# Reading a nanobody interface with a TfoX C-terminal domain-containing protein

Target, from a TfoX C-terminal domain-containing protein: MDRLSKLPNIGKVLEEKLIDAGVKNADELKVIGSKEAFIKIKNIDDTSCYNMLCALEGAIQGVRWHELSQDIKQDLKFFFQSLK

Starting nanobody: DVQLVESGGGLVQAGGSLRLSCAASGFTFNDYIIYWGRQAPGKGREWVSGIVLWLDRIAYASSVKGRFTISRDNAKNTLYLQMNNLKPEDTALYYCARSSHSRGGSPYYYFIHWGQGTQVTVSS

Backbone model:
Amino acid sequence: MDRLSKLPNIGKVLEEKLIDAGVKNADELKVIGSKEAFIKIKNIDDTSCYNMLCALEGAIQGVRWHELSQDIKQDLKFFFQSLK
Amino acid sequence: DVQLVESGGGLVQAGGSLRLSCAASGFTFNDYIIYWGRQAPGKGREWVSGIVLWLDRIAYASSVKGRFTISRDNAKNTLYLQMNNLKPEDTALYYCARSSHSRGGSPYYYFIHWGQGTQVTVSS
């Protein structure tokens, strides 16, 4: 697996944010995980949001973010809220 | 292998307090996110509170904020939920759950591990 933009939910903008945060490709994203990748983006980007976190997790799982299970979405929502 | 065992439930009058415990084993406690959830009869599971153990970050559902307090004892691999000013609508089976995500990355197969639960009944 090569480019981030080959993953679902990751367009050009999110790909650039990930690269700027030091996550360079799809394999690195899968290793670090959605939560740690989100923290890296949040540290350098004020526009980070819950939908971005869901997009990252969906990308790792190979699904569109709205297809994530409710249990997973609740897990991500908690994590996002804990960072405020 | 992963076990989450809840205790401390019971019958209490409205306005009262209870403290729930969640004893965890089979995983590195401080590397995970652990939740308290609840399920009232005929309703779906509701998230209540959780802690990101490696960041020491805590969040609460709005329905319990200010009344419930989550805490932990790493030496005992135990999570607690102090529930104050209990209301009849807090009546539910309370359980703890562990996220599949650890601080070290996403799992190959995503799954939330649930405990069996402890019943809390709040009488008016």

The site is mostly helical. The target offers an aromatic patch at F78 and F79, a positive charge at K35, and acidic side chains at E36, E57, D71 and D75. Numbering is sequential along each chain, with no antibody scheme. Nothing here is measured: structures and binding effects alike are computed.

## 1. S99D

Is the S99D variant predicted to retain less affinity than the starting design? Yes, it retains less. Binder S99, in CDR3, only grazes target K35 and D75, and with aspartate the nanobody has no reliable placement. Repulsion from D75 may outweigh any attraction to K35.

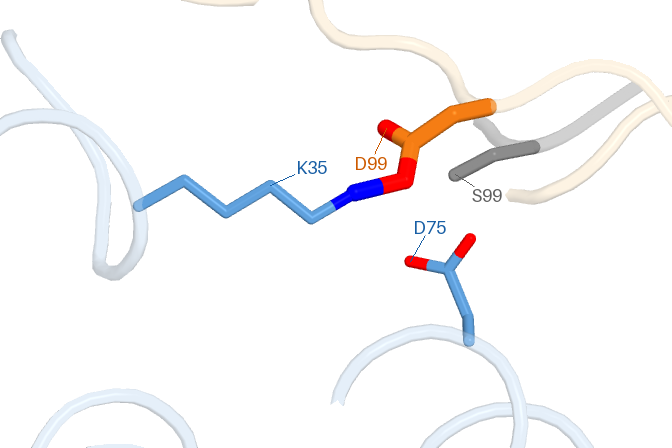
S99D beside target K35 and D75, with the old side chain gray, the new one orange and target residues blue. The close-ups each come from a single predicted structure, whose polar contacts are dashed; the text follows the consensus of the predictions, so the two can differ.

## 2. S99K and G105A

Would this candidate be expected to bind less well than the start? Yes, less well. Binder S99 lies near target K35 and D75, while G105 brushes target V31, I32 and G33. The variant's pose is uncertain. Position 99 may have little room, but the alanine could also contribute.

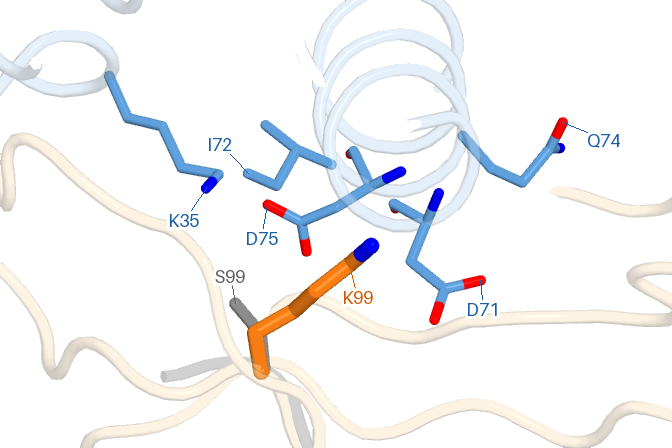
S99K laid onto the earlier pose, near target K35, D71 and D75.

## 3. R103Y and F111R

Do R103Y and F111R improve predicted binding? Yes, greatly, and this becomes the best design so far. Binder position 103 trades a faint contact with target E36 for faint ones with V31 and K35; position 111 makes no lasting contact either way.

Elsewhere, hydrogen bonds form from the binder's W47 backbone, S99 and Y108 to target Q74, K35 and E57 respectively, while binder Y35 loses its bond to the target's D75 backbone. The swaps may reposition CDR3, though neither can be credited alone.

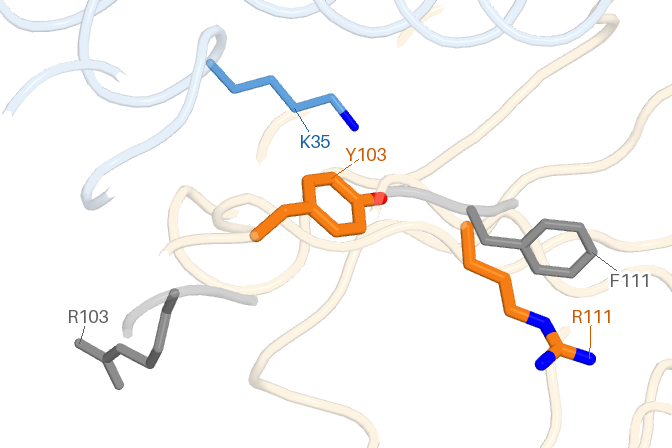
R103Y and F111R with target K35, the old binder laid onto the new pose.

## 4. I51R and Y110S

Do I51R and Y110S leave modelled binding unchanged? No, it falls sharply. Binder I51 only skims target F78, but Y110 rests against target E57, I72 and D75 and hydrogen-bonds to D75. No dependable pose emerges afterward. Losing the ring is a plausible cause, although the arginine could also disturb CDR2.

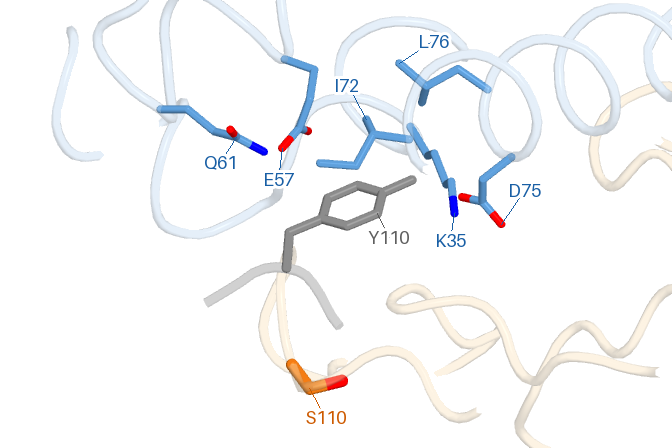
Y110S laid onto the earlier pose, near target E57, I72 and D75.

## 5. Y108D and Y110R

If I introduce Y108D and Y110R, does predicted binding go down? Yes, it drops steeply. Binder Y108 hydrogen-bonds to target E57 and lies against I60, whereas aspartate holds no steady contact. Arginine at 110 exchanges the tyrosine's contacts for packing against target Q61. Binder Y35 also loses its bond to target D75, suggesting that the disruption spreads beyond CDR3.

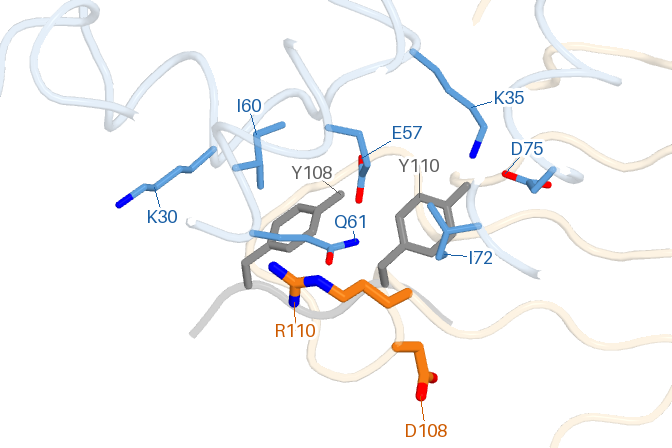
Y108D and Y110R with target E57, I60, Q61, I72 and D75.

## 6. H101E

Does the H101E variant retain less computed affinity than the best design so far? Yes, much less. Binder H101 hydrogen-bonds to target E36. Glutamate instead forms a salt bridge with target K35 but sits close to E57, which loses its bond to binder Y108. The salt bridge apparently cannot repay the repulsion and lost bonds.

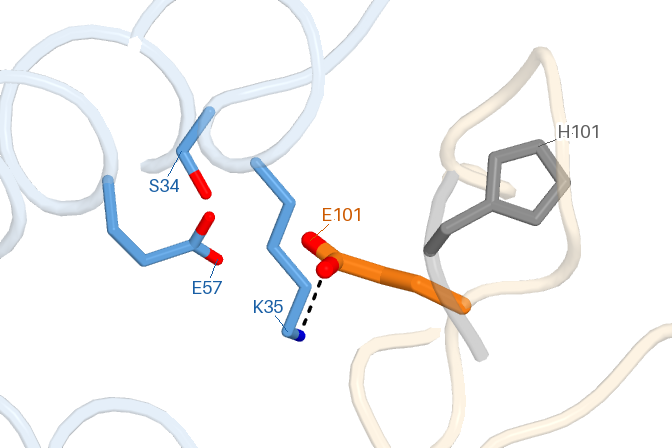
H101E near target S34, K35 and E57, the old binder laid onto the new pose.

## 7. Y110T

Would the Y110T variant be expected to bind less well than the best design so far? Yes, far less well. Threonine only brushes target Q61 and I72, giving up the tyrosine's packing and its bond to target D75. In this loop setting, the shorter side chain seems unable to reach far enough.

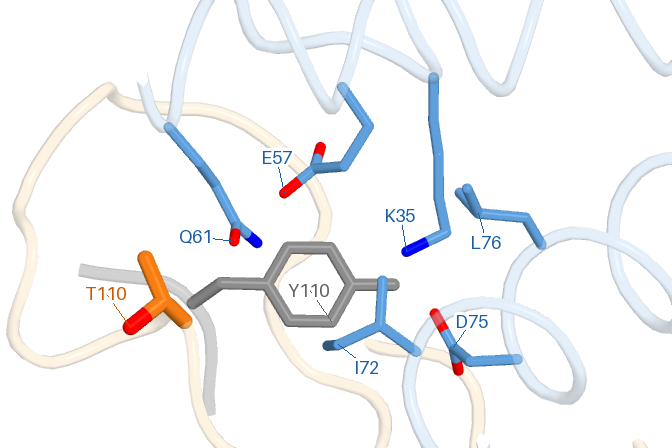
Y110T among target E57, Q61, I72 and D75.

## 8. R57T

Does R57T improve predicted binding? No, it makes it much worse. Binder R57, in CDR2, lies along target S82 and hydrogen-bonds to the L83 backbone. Threonine hardly reaches S82, and binder W47 and A59 lose their packing with target Q81. Arginine's length and hydrogen-bond donors probably suit the exposed carbonyls at this helix end.

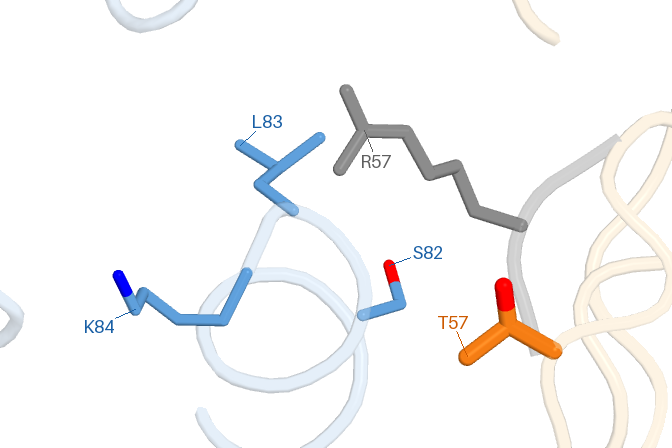
R57T beside target S82, L83 and K84.

## 9. W54I and S99Q

Do W54I and S99Q leave computed binding unchanged? No, it goes far down. Binder W54 covers target F79, and S99 hydrogen-bonds to target K35 and D75. The variant cannot be placed with confidence. Lost aromatic surface, crowding at 99, or both could be responsible.

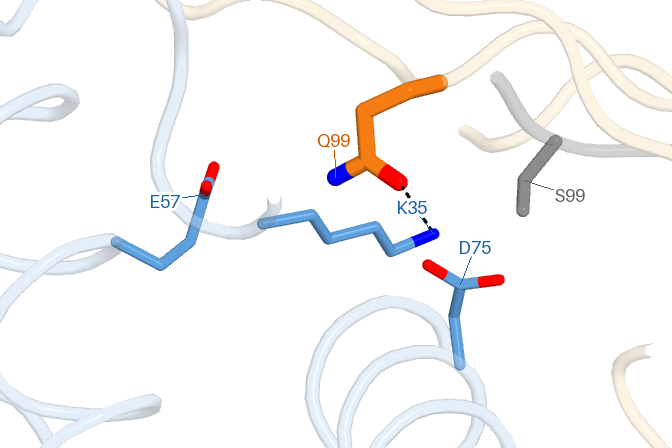
S99Q near target K35, E57 and D75.

## 10. I112H

So if I introduce I112H, does modelled binding go down? Yes, by a wide margin. Binder I112 nestles against target D71 and D75; with histidine, the pose is unresolved. Even acidic residues offer carbon atoms for packing, and a branched aliphatic side chain may fit them better than a polar ring.

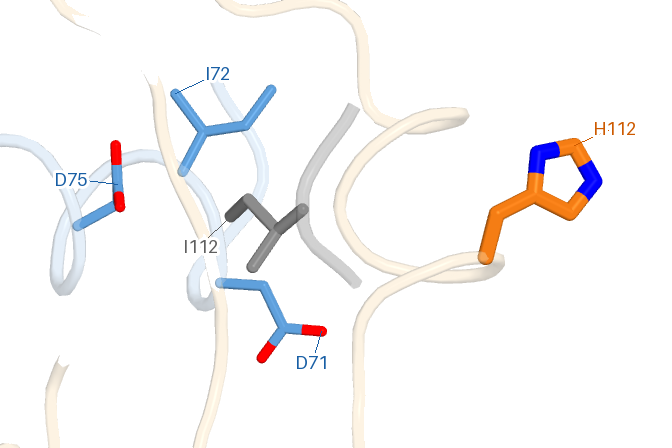
I112H laid onto the earlier pose, beside target D71, I72 and D75.

## 11. I33M

Is the I33M variant predicted to retain less affinity than the best design so far? No, it holds more, and the swap is carried forward. In CDR1, methionine keeps isoleucine's contacts with target K35, F78 and F79 and adds D75. Its longer, flexible chain may fit this patch better, even though binder Y108 loses its bond to target E57 and its packing with I60.

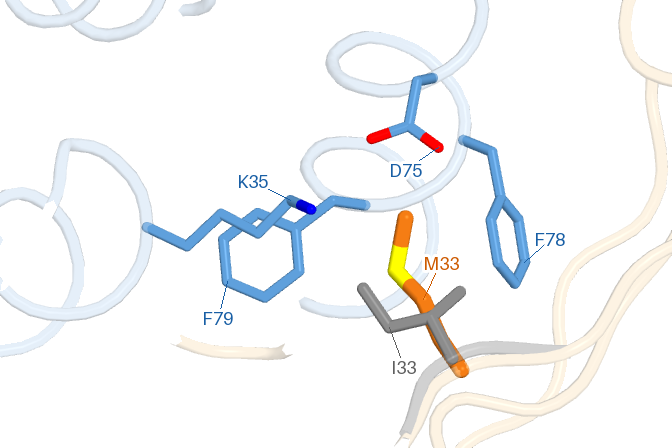
I33M against target K35, D75, F78 and F79.

## 12. Y110T with M33 in place

Would Y110T now be expected to bind less well than the best design so far? Yes, much less well. Binder Y110 contacts target E57, I72, D75 and L76, with a hydrogen bond to D75. Threonine rests only against target Q61, and binder S99 loses its bond to target K35. Methionine evidently does not make up for the missing ring.

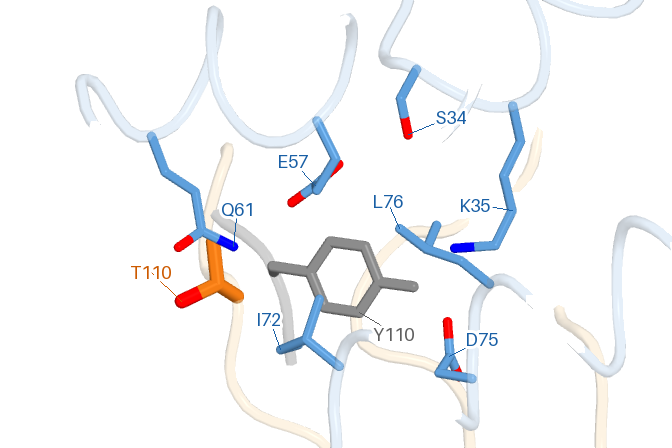
Y110T with target E57, Q61, I72, D75 and L76.

## 13. S100D and Y110T

Do S100D and Y110T improve predicted binding? Yes, and both join the best design so far. Binder T110 gives up the tyrosine's bond to target D75 but hydrogen-bonds to K35 and E57, bonds to E57 through its backbone too, and packs against I72. Binder position 100 loses its backbone bond to target K35, while binder S102 gains a bond to the target's I32 backbone.

Only S100D separates this candidate from candidate 12. Since the aspartate has no stable target contact, it probably acts by reshaping the loop so that threonine can engage.

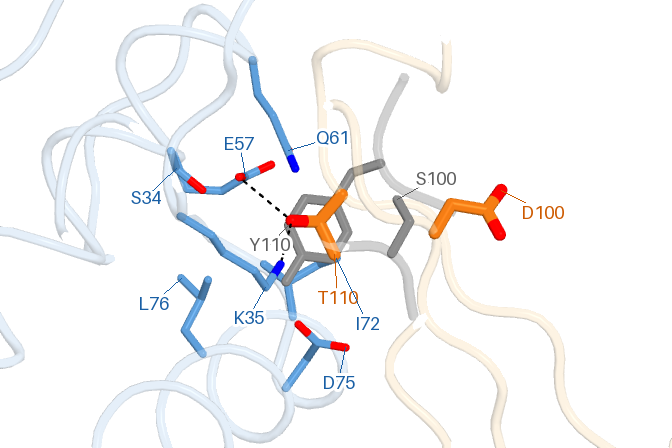
S100D and Y110T with target K35, E57, I72 and D75.

## 14. V52E

Does V52E leave modelled binding unchanged? No, it falls a long way. Binder V52 sits against target F78 and F79, whereas glutamate leaves those rings for target S82. The likely reason is that burying a charge against an aromatic patch is costly.

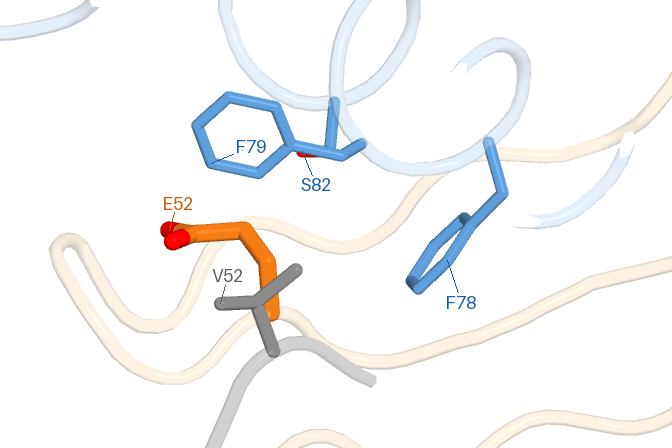
V52E near target F78, F79 and S82.

## 15. Y103F

If I introduce Y103F, does predicted binding go down? No, it holds about steady, and tyrosine stays. Neither ring has a persistent target contact. The hydroxyl seems to matter little, although binder S102 loses its bond to the target's I32 backbone.

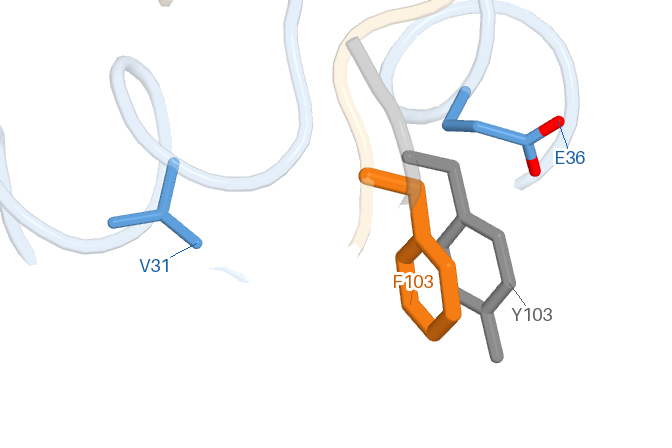
Y103F with target V31 and E36.

## 16. M33I and T110Y

Does this candidate retain less computed affinity than the best design so far? Yes, far less. Isoleucine at 33 keeps target K35 and F78 but loses F79, as does binder W54. Tyrosine at 110 packs broadly and bonds to target K35 and D75, but lacks threonine's bonds to E57. Uncovering F79 may matter, though the contacts do not fully explain so large a drop or separate the swaps.

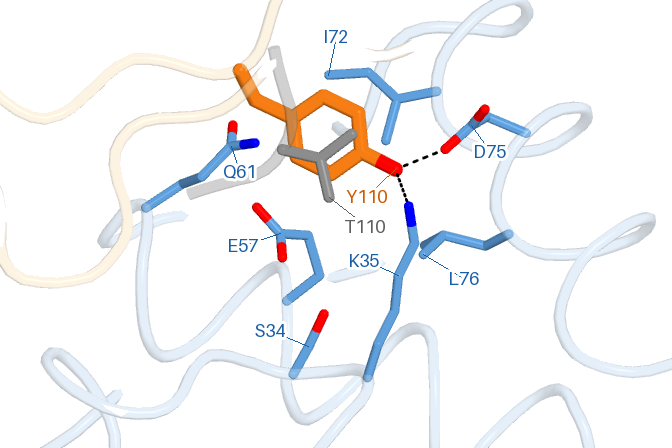
T110Y among target K35, E57, I72, D75 and L76.

## 17. M33N and T110H

Would this candidate be expected to bind less well than the best design so far? Yes, less well. Asparagine at 33 merely skims target K35, F78 and F79, where methionine packs. Histidine at 110 loses threonine's hold on target K35, E57 and I72. Either loss could account for the decline.

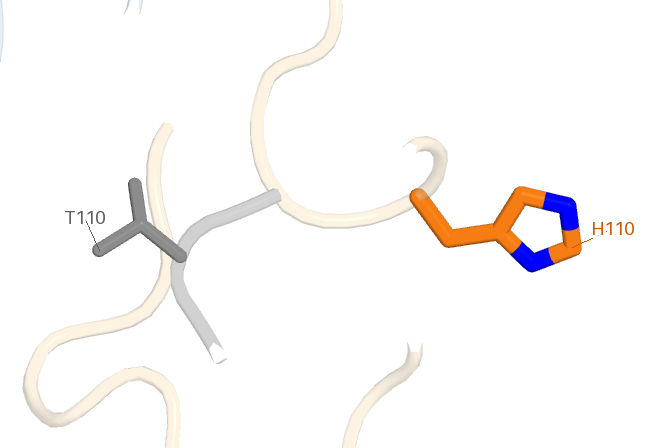
T110H, the old binder laid onto the new pose, with no target residue close enough to draw.

## The best design and what the predictions favor

Candidate 13 is the best overall and is predicted to bind far better than the start. It carries I33M, S100D, R103Y, Y110T and F111R, and its interface is modelled with confidence.

Final sequence: DVQLVESGGGLVQAGGSLRLSCAASGFTFNDYMIYWGRQAPGKGREWVSGIVLWLDRIAYASSVKGRFTISRDNAKNTLYLQMNNLKPEDTALYYCARSDHSYGGSPYYTRIHWGQGTQVTVSS

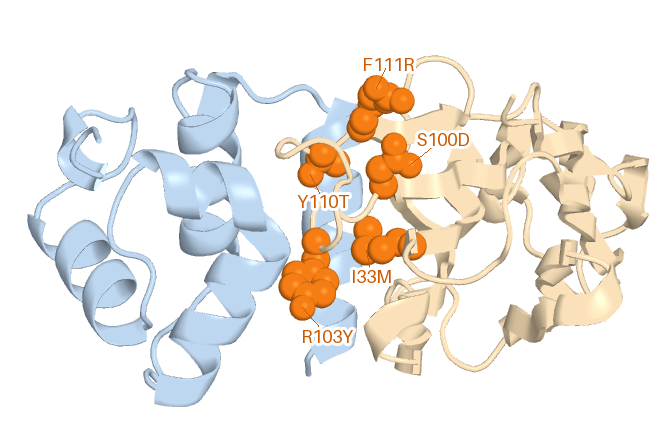
The final complex, with the target pale blue, the binder pale orange and side chains that differ from the start as orange spheres.

The predictions favor hydrophobic cover over target F78 and F79, supplied by binder M33, Y35, W47, V52, W54 and A59. Around that core, they favor a long hydrogen-bond donor at binder 57 for the helix end, histidine at 101 for target E36, a small serine at 99 for target D75, and aliphatic packing at 112.

Binder position 110 depends on its loop: tyrosine is preferred alongside S100, while threonine succeeds only with D100, bonding to target K35 and E57. Position 103 accepts either tyrosine or phenylalanine.

The predictions argue against charge or short polar side chains on the aromatic patch, acids near target E57, charged or larger residues at binder 99, and shortening binder R57.